# Side-chain recognition between an antibody Fv and a DUF4160 protein

The target was a bacterial DUF4160 domain-containing protein.

Target sequence: MPTVLRFRGYRFHFYSDEGTEPPHIHIRCAEGECKFWLDPIALANNRGIPPHQVRVIERLVFAHQDLLWEKFNEFRHD

Starting Fv, with heavy chain (HC) and light chain (LC) each numbered sequentially: VH: QVQLQQSGPRLVRPSQTLSLTCAISGDSISSRATTWSWIRQSPSRGLEWLGRTYYLSSWLNDYAVSVKSRITVNPDTSRNQFTLQLNSVTPEDTALYYCARAKPDRGGKPFDYWGQGTLVTVSS VL: QSALTQPASVSGSPGQSITISCTGTSSDGGNLYYVTWYQQHPDKAPKVLLYYENKRASGVSSRFSGSKSGNTASLTISGLQAEDQADYHCSSRASIRTTVFGGGTKLTVL

The predicted pose of the binder on its target:
């Protein structure tokens, strides 16, 4: 599970077996795990993360969108 | 059936603002995961993506570096349309202008519907 | 200057197969992601043929196929027909926020 970014207790990462999905990122923290689509940004699913933290994560995904997308493509195409 | 219908002046003088409108039928400008772009075509540069607008909790824009300082793309949700404004035009901005929709499909984001095109001439 | 390089023209006879290439520029370190191919007949807007390198758009003949190897994508048209005479454009996602196009290829059917 490659980690792309760590920020404020959030770990942004991929799973190895997601070969055909649209660009996305998984985020894990103490409260749980969620998944965001990257293009455009939208919550895909959420397991245990409170709504206010989901909004924080959304803003972080937006702020790092270019990096996350580039790393997704490198991960998927290499 | 999605259709994009363009309108706007075909002649613009140097230093003025080029303005075009793209009206959308068969879809909503606010559709999730959808972006609305302007693309132009000239013999010297071929197809050139200029910029887009889309909704993510607010209206957002992305612009090509080559025009970033001069371009604005505005949504109009009440009329279900979006506009191009390109400031300080020169004859090099003479081109056939298209609007286009991009919607994700299987990891891609093709421009699947295009307007009819508007030939804009920038000349004295 | 196009960020993607295509041959300016290609020709073939009816029934033959032809291939059009689309290559990312090495000077920009360009990555060739989410390649889309468009067909454009005179006085008409471009129309999607293939996206994500090899997925055919709805209604597109299986005579059109695509592939990608390294930093080069290819469009192949088999069983060439007169109506295939058109301009062909490739595009790639230069970033999540931007798209770039090739310079276009004029296909002449002899």
């Amino acid at each position: 599970m490659p980690t792309v970014l760590r920020f404020r207790g959030y770990r942004f990462h991929f799973y190895s077996d997601e070969g055909t999905e649209p660009p996305h990122i998984h985020i894990r923290c103490a409260e749980g795990e969620c998944k965001f689509w990257l293009d455009p940004i939208a919550l895909a699913n959420n397991r245990g993360i409170p709504p206010h933290q989901v909004r924080v994560i959304e803003r972080l995904v937006f702020a790092h969108q270019d990096l996350l997308w580039e790393k997704f493509n490198e991960f998927r195409h290499d | 059936q999605v259709q994009l219908q363009q309108s706007g002046p075909r002649l613009v003088r140097p230093s003025q603002t080029l303005s075009l409108t793209c009206a959308i039928s068969g879809d909503s400008i606010s559709s999730r995961a959808t972006t609305w772009s302007w693309i132009r075509q000239s013999p010297s540069r071929g197809l050139e993506w200029l910029g887009r607008t889309y909704y993510l909790s607010s209206w957002l824009n992305d612009y090509a570096v080559s025009v970033k300082s001069r371009i604005t793309v505005n949504p109009d949700t009440s009329r279900n349309q979006f506009t191009l404004q390109l400031n300080s035009v020169t004859p090099e901005d003479t081109a056939l202008y298209y609007c286009a929709r991009a919607k994700p499909d299987r990891g891609g984001k093709p421009f699947d519907y295009w307007g009819q095109g508007t030939l804009v001439t920038v000349s004295s | 200057q196009s960020a993607l390089t295509q041959p300016a023209s290609v020709s073939g006879s009816p029934g033959q197969s032809i291939t059009i290439s689309c290559t990312g520029t090495s000077s920009d370190g360009g990555n060739l992601y989410y390649v889309t191919w468009y067909q454009q007949h005179p006085d008409k807007a471009p129309k999607v043929l293939l996206y994500y390198e090899n997925k055919r758009a709805s209604g597109v003949s299986s005579r059109f196929s695509g592939s990608k190897s390294g930093n080069t994508a290819s469009l192949t048209i088999s069983g060439l027909q007169a109506e295939d005479q058109a301009d062909y454009h490739c595009s790639s996602r230069a970033s999540i926020r931007t798209t770039v196009f090739g310079g276009g290829t004029k296909l002449t059917v002899l």

All structures and outcomes described here were computed, and none was confirmed by experiment.

## The surface around target Asp39, Pro40 and Trp69

The LC Y33A mutant was predicted to bind more weakly than the template, meaning the best design so far, which here was the starting Fv. In CDR-L1, LC Tyr33 had rested against Trp69, Asn73 and His77, on successive turns of a target helix. With alanine, the complex could not be modelled reliably. A methyl group cannot span that stretch as a ring can, so lost surface coverage was a likely cause.

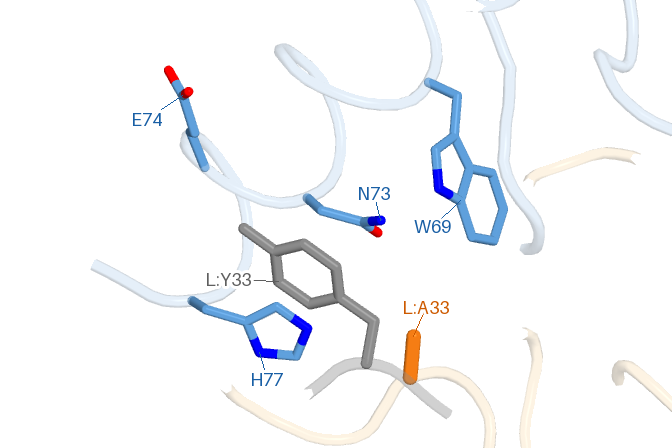
LC Y33A beside target Trp69, Asn73, Glu74 and His77, with the old side chain in gray, the new one in orange and target residues in blue. The close-ups each come from a single predicted structure, whose polar contacts are dashed; the discussion ignores those that don't recur across predictions.

With HC Y54I, the modelled association deteriorated sharply. HC Tyr54, in CDR-H2, had only grazed target Pro40, yet the isoleucine mutant had no dependable binding geometry. So slight a contact did not explain so large a loss. The flat ring may have supported neighbouring binder residues in a way that a β-branched side chain could not.

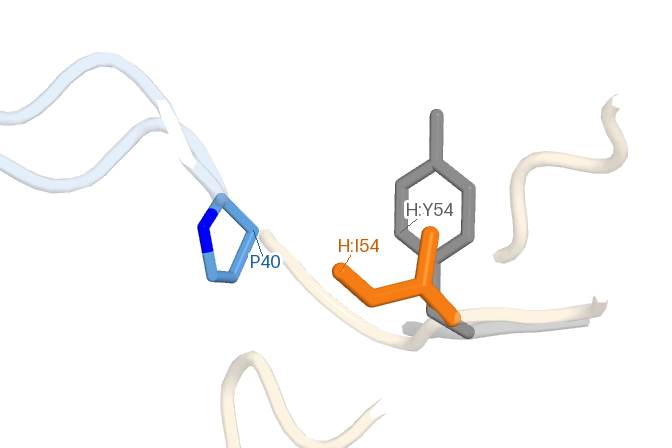
HC Y54I near target Pro40, with the mutant laid onto the template's pose.

Once LC R93L was in the sequence, predicted affinity was far lower. LC Arg93, in CDR-L3, had formed a salt bridge with target Asp39 and leaned against target Trp69. Leucine offered hydrocarbon for the indole but no charge for the carboxylate, and the mutant's placement became uncertain. This suggested that the site needed a cation.

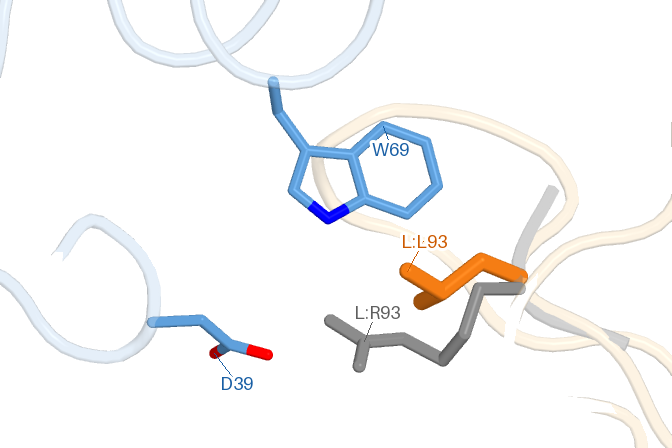
LC R93L with target Asp39 and Trp69, the mutant superimposed on the template's pose.

When the binder took on HC Y54F, the computed result was a loss of binding, though a smaller one than with isoleucine. Tyrosine's marginal contact with target Pro40 gave way to a poorly defined complex. Because phenylalanine retains the ring and lacks only the hydroxyl, the two mutants together implied that both parts of tyrosine contributed.

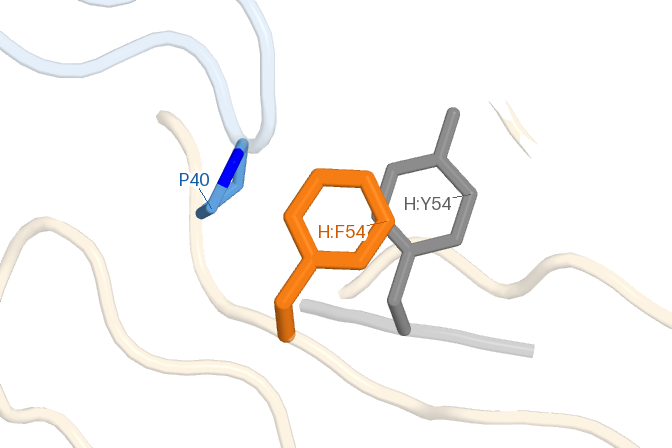
HC Y54F next to target Pro40.

For LC S95I, the prediction was essentially no change in binding. Serine and isoleucine at this CDR-L3 position both merely brushed target Trp69. Elsewhere, HC Pro104 met target Pro40, while HC Lys109 lost its packing against target Asp39, LC Tyr33 left target Trp69, and LC Tyr52 lost its hydrogen bond to target Arg76. The added hydrocarbon apparently found little to bury, and the substitution was not kept.

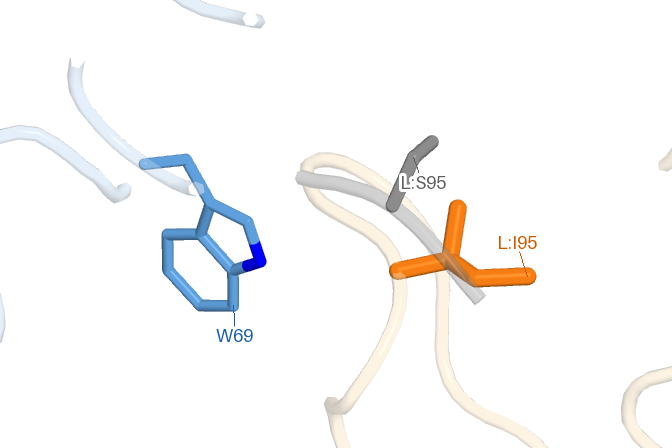
LC S95I alongside target Trp69.

## The helical face and the loop at target Pro22

When HC L60I and LC R97S were introduced together, predicted binding weakened. HC Leu60, in CDR-H2, had lain against target Phe62. LC Arg97, in CDR-L3, had made a hydrogen bond to target Gln65 and a salt bridge with target Asp66. The double mutant gave no trustworthy arrangement. Serine has neither the reach nor the charge of arginine, and isoleucine branches earlier than leucine, so either substitution could have been responsible.

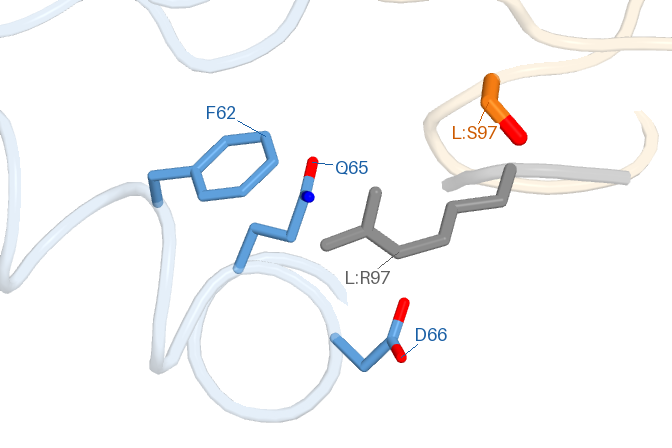
LC R97S with target Phe62, Gln65 and Asp66.

The mutant combining HC Y54F and LC Y33K was expected to bind less well than the template. The HC tyrosine had skimmed target Pro40 and the LC tyrosine had covered target Trp69, Asn73 and His77, but their replacements could not be placed with confidence. Since HC Y54F was already unfavorable alone, the result said little about lysine at LC 33.

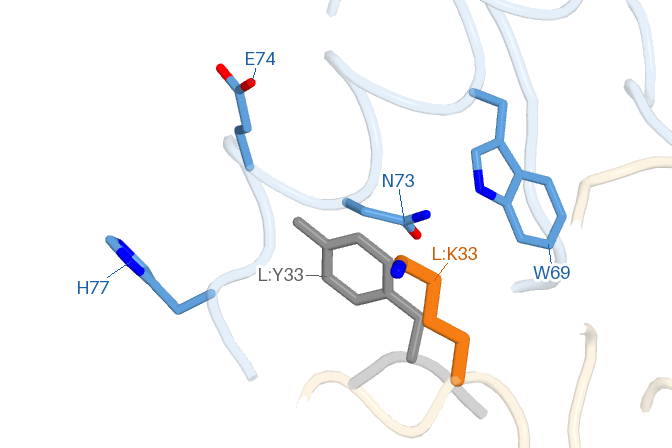
LC Y33K near target Trp69, Asn73, Glu74 and His77.

With HC G107R, the modelled association seemed to hold. HC Gly107, in CDR-H3, had been at the edge of contact with target Pro22 and Pro23, and the much longer arginine found no lasting partner. LC Tyr34 gained a hydrogen bond to target Arg76, while LC Arg97 lost its bond to target Gln65. The position appeared to have room for a large side chain without profiting from it, and the template retained glycine.

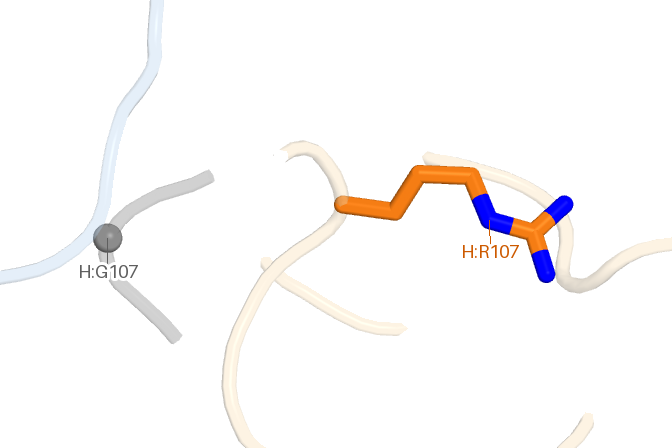
HC G107R, with the template laid onto the mutant's pose and no target residue near enough to draw.

Once LC I96L was in place, computed affinity was lower. LC Ile96, in CDR-L3, had nestled between Leu38 and Asp39 of a target loop and Gln65, Asp66 and Trp69 of the target's helical face. The leucine mutant had no well-defined binding mode. As the two residues are isomers of similar hydrophobicity, this site probably selected for shape. The starting Fv remained the template.

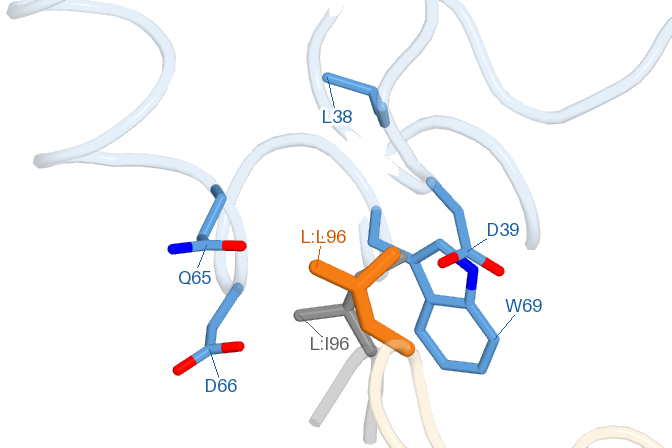
LC I96L among target Leu38, Asp39, Gln65, Asp66 and Trp69.

## CDR-L3 opposite target Asp39

When the binder took on LC R93K, the result was a predicted improvement in binding, and this mutant became the template. Lysine preserved both the salt bridge to target Asp39 and the contact with target Trp69. The differences lay elsewhere: HC Ser57 formed a hydrogen bond to target Glu58, and HC Pro104 settled against target Pro40. LC Tyr34 exchanged its contacts with target Asn73 for a hydrogen bond to the backbone of target Glu21, and HC Lys109 lost its packing against target Asp39. An ammonium group is more compact than a guanidinium, which may have let the surrounding loops seat differently while the charge pair survived.

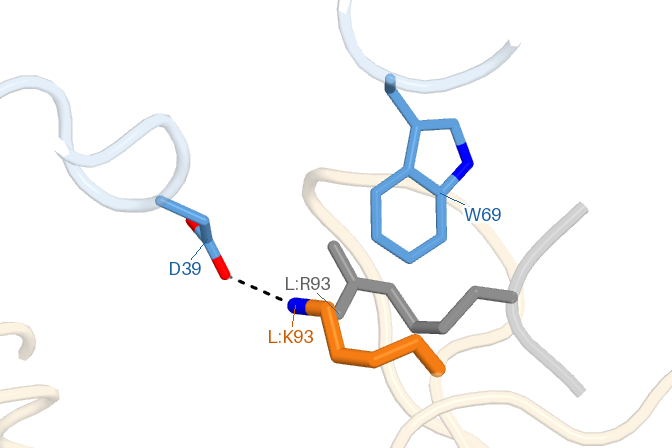
LC R93K facing target Asp39 and Trp69.

For LC K93N, the prediction was greatly reduced binding relative to the new template. Asparagine still touched target Trp69 but, being short and neutral, could not keep the salt bridge to target Asp39. HC Arg32 also lost a hydrogen bond to the backbone of target Leu43, and LC Tyr52 and LC Ile96 parted from target Pro22 and Pro23, respectively. HC Lys109 gained a salt bridge to target Asp39 without rescuing the mutant, which suggested that the location of the positive charge mattered.

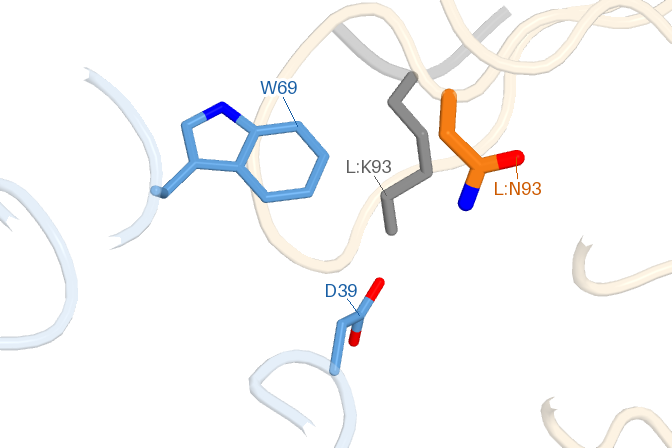
LC K93N beside target Asp39 and Trp69.

## The HC at target Pro40 and the LC at target Trp69

When HC T35W and LC S95V were introduced, modelled binding weakened severely. In the template, HC Thr35 of CDR-H1 sat against target Pro40, and LC Ser95 made only glancing contact with target Trp69. No reliable complex emerged for the mutant. Crowding by the bulky indole was a plausible cause, especially as LC 95 had earlier tolerated isoleucine, but neither substitution was examined alone.

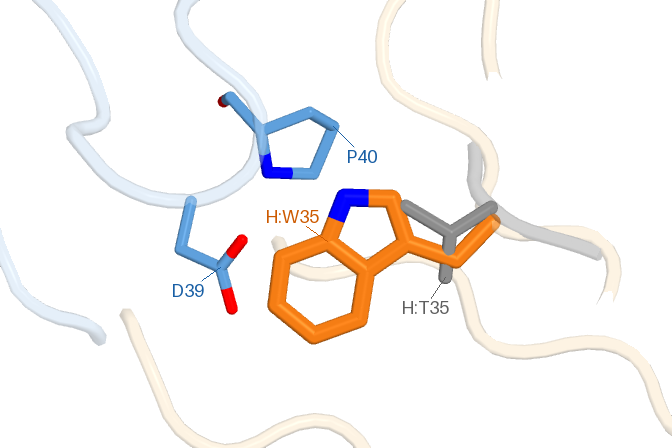
HC T35W near target Asp39 and Pro40, with the mutant overlaid on the template's pose.

The mutant carrying LC Y33L and LC T99W was predicted to bind more strongly than the template, and both substitutions were carried forward. LC Tyr33 had contacted target Trp69 and Asn73, whereas leucine kept only Trp69. Its neighbour LC Tyr34 returned to target Asn73, packing against it and forming a hydrogen bond, and gave up the target's Glu21 backbone, Pro22 and Phe72. At LC 99, in CDR-L3, neither threonine nor tryptophan engaged the target consistently. Leucine may have supplied the nonpolar cover that alanine lacked, or the tryptophan may have acted from within the Fv; their contributions could not be separated.

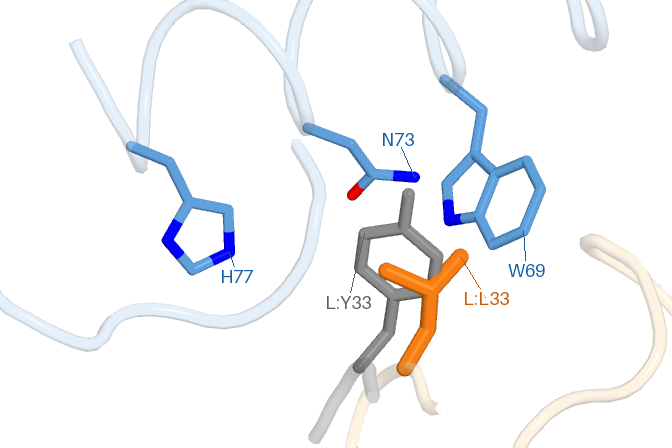
LC Y33L with target Trp69, Asn73 and His77.

With HC Y54K, the computed association deteriorated greatly. In this template HC Tyr54 rested against target Pro40, and replacing it left the binding geometry unresolved. A proline ring pairs well with an aromatic face, which a flexible, charged lysine cannot offer. This fitted the earlier pattern, in which removing the ring appeared to cost more than removing the hydroxyl.

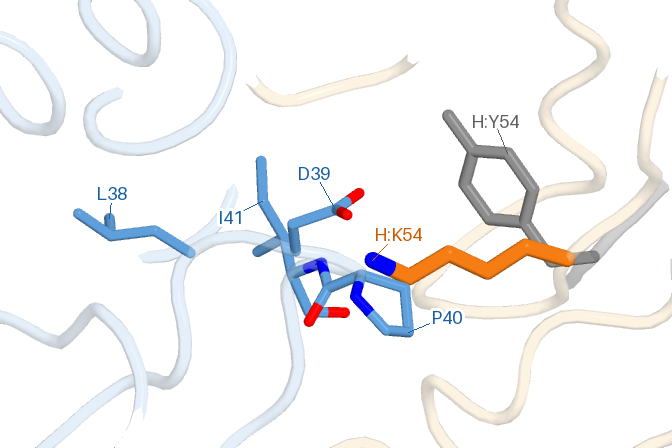
HC Y54K by target Leu38, Asp39, Pro40 and Ile41, with the mutant laid onto the template's pose.

Once LC K93F and LC S95A were in the sequence, expected affinity was much lower. LC Lys93 had paired with target Asp39, and LC Ser95 had lightly touched target Trp69. The mutant was modelled in a different pose, with LC Phe93 against target Ala63 and His64. LC Ala95 lay against target Phe7 and made a backbone hydrogen bond to target His64. Loss of the salt bridge was the likelier cause, given the leucine and asparagine results at LC 93, although a role for the alanine could not be excluded.

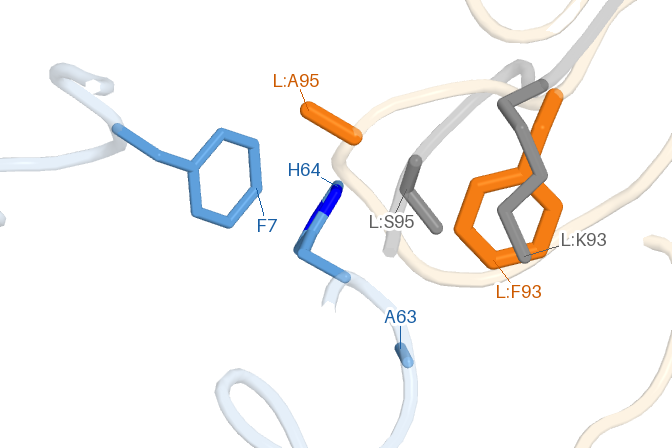
LC K93F and LC S95A with target Phe7, Ala63 and His64, the template superimposed on the mutant's pose.

When the binder took on HC P104V, predicted binding improved, and the substitution was kept. HC Pro104, in CDR-H3, had touched only target Pro40. Valine retained that contact and also reached target Pro22 and Trp37. Its branched hydrocarbon presumably suited this group of nonpolar rings, and release of proline's backbone constraint may have helped the loop approach them.

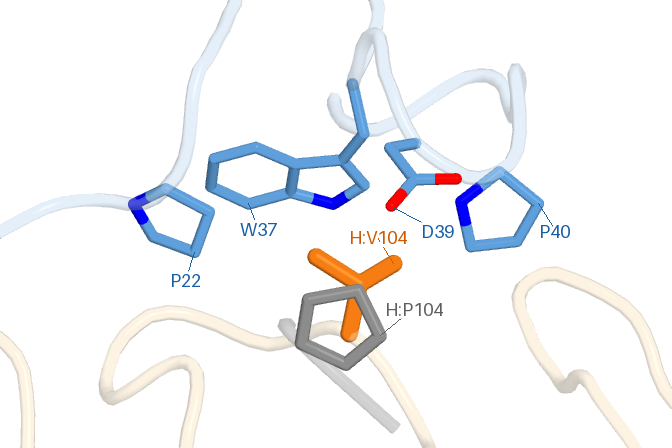
HC P104V among target Pro22, Trp37, Asp39 and Pro40.

## The interface as a whole

The best design of the series carried HC P104V with LC Y33L, R93K and T99W. It ranked far above the starting Fv, and its interface was predicted with confidence.

Final sequence: VH: QVQLQQSGPRLVRPSQTLSLTCAISGDSISSRATTWSWIRQSPSRGLEWLGRTYYLSSWLNDYAVSVKSRITVNPDTSRNQFTLQLNSVTPEDTALYYCARAKVDRGGKPFDYWGQGTLVTVSS VL: QSALTQPASVSGSPGQSITISCTGTSSDGGNLLYVTWYQQHPDKAPKVLLYYENKRASGVSSRFSGSKSGNTASLTISGLQAEDQADYHCSSKASIRTWVFGGGTKLTVL

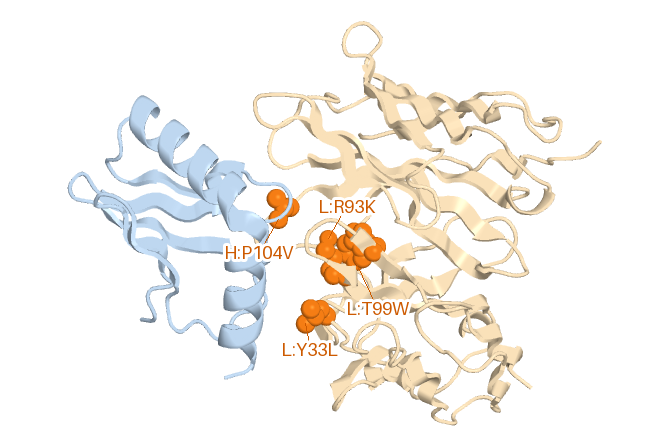
The whole final complex, with the target in pale blue, the binder in pale orange and the side chains that differ from the start as orange spheres.

The predictions favored a binder organized around target Asp39 and Pro40. The aspartate called for a positive charge at LC 93, with lysine preferred to arginine, and it also paired with HC Arg52 in the final model. The proline was surrounded by HC Thr35, the aromatic HC Tyr54 and the small, branched HC Val104, which extended the nonpolar contact to target Pro22 and Trp37.

On the helical face, the predictions favored isoleucine over leucine at LC 96 and a sizeable hydrophobic residue at LC 33, both against target Trp69. Leucine at LC 33 was supported only together with LC Trp99. The best design also kept the long, cationic LC Arg97 opposite target Gln65 and Asp66. HC Leu56, LC Tyr34 and LC Tyr52 made broad contacts but were never varied.

The changes to avoid, on these predictions, were a neutral residue at LC 93, alanine at LC 33, leucine at LC 96 and any of the tested replacements for HC Tyr54, especially the nonaromatic ones. Tryptophan at HC 35, isoleucine at HC 60 and serine at LC 97 were suspect, though only from double mutants. Larger side chains at the fringe, isoleucine at LC 95 or arginine at HC 107, brought no predicted gain.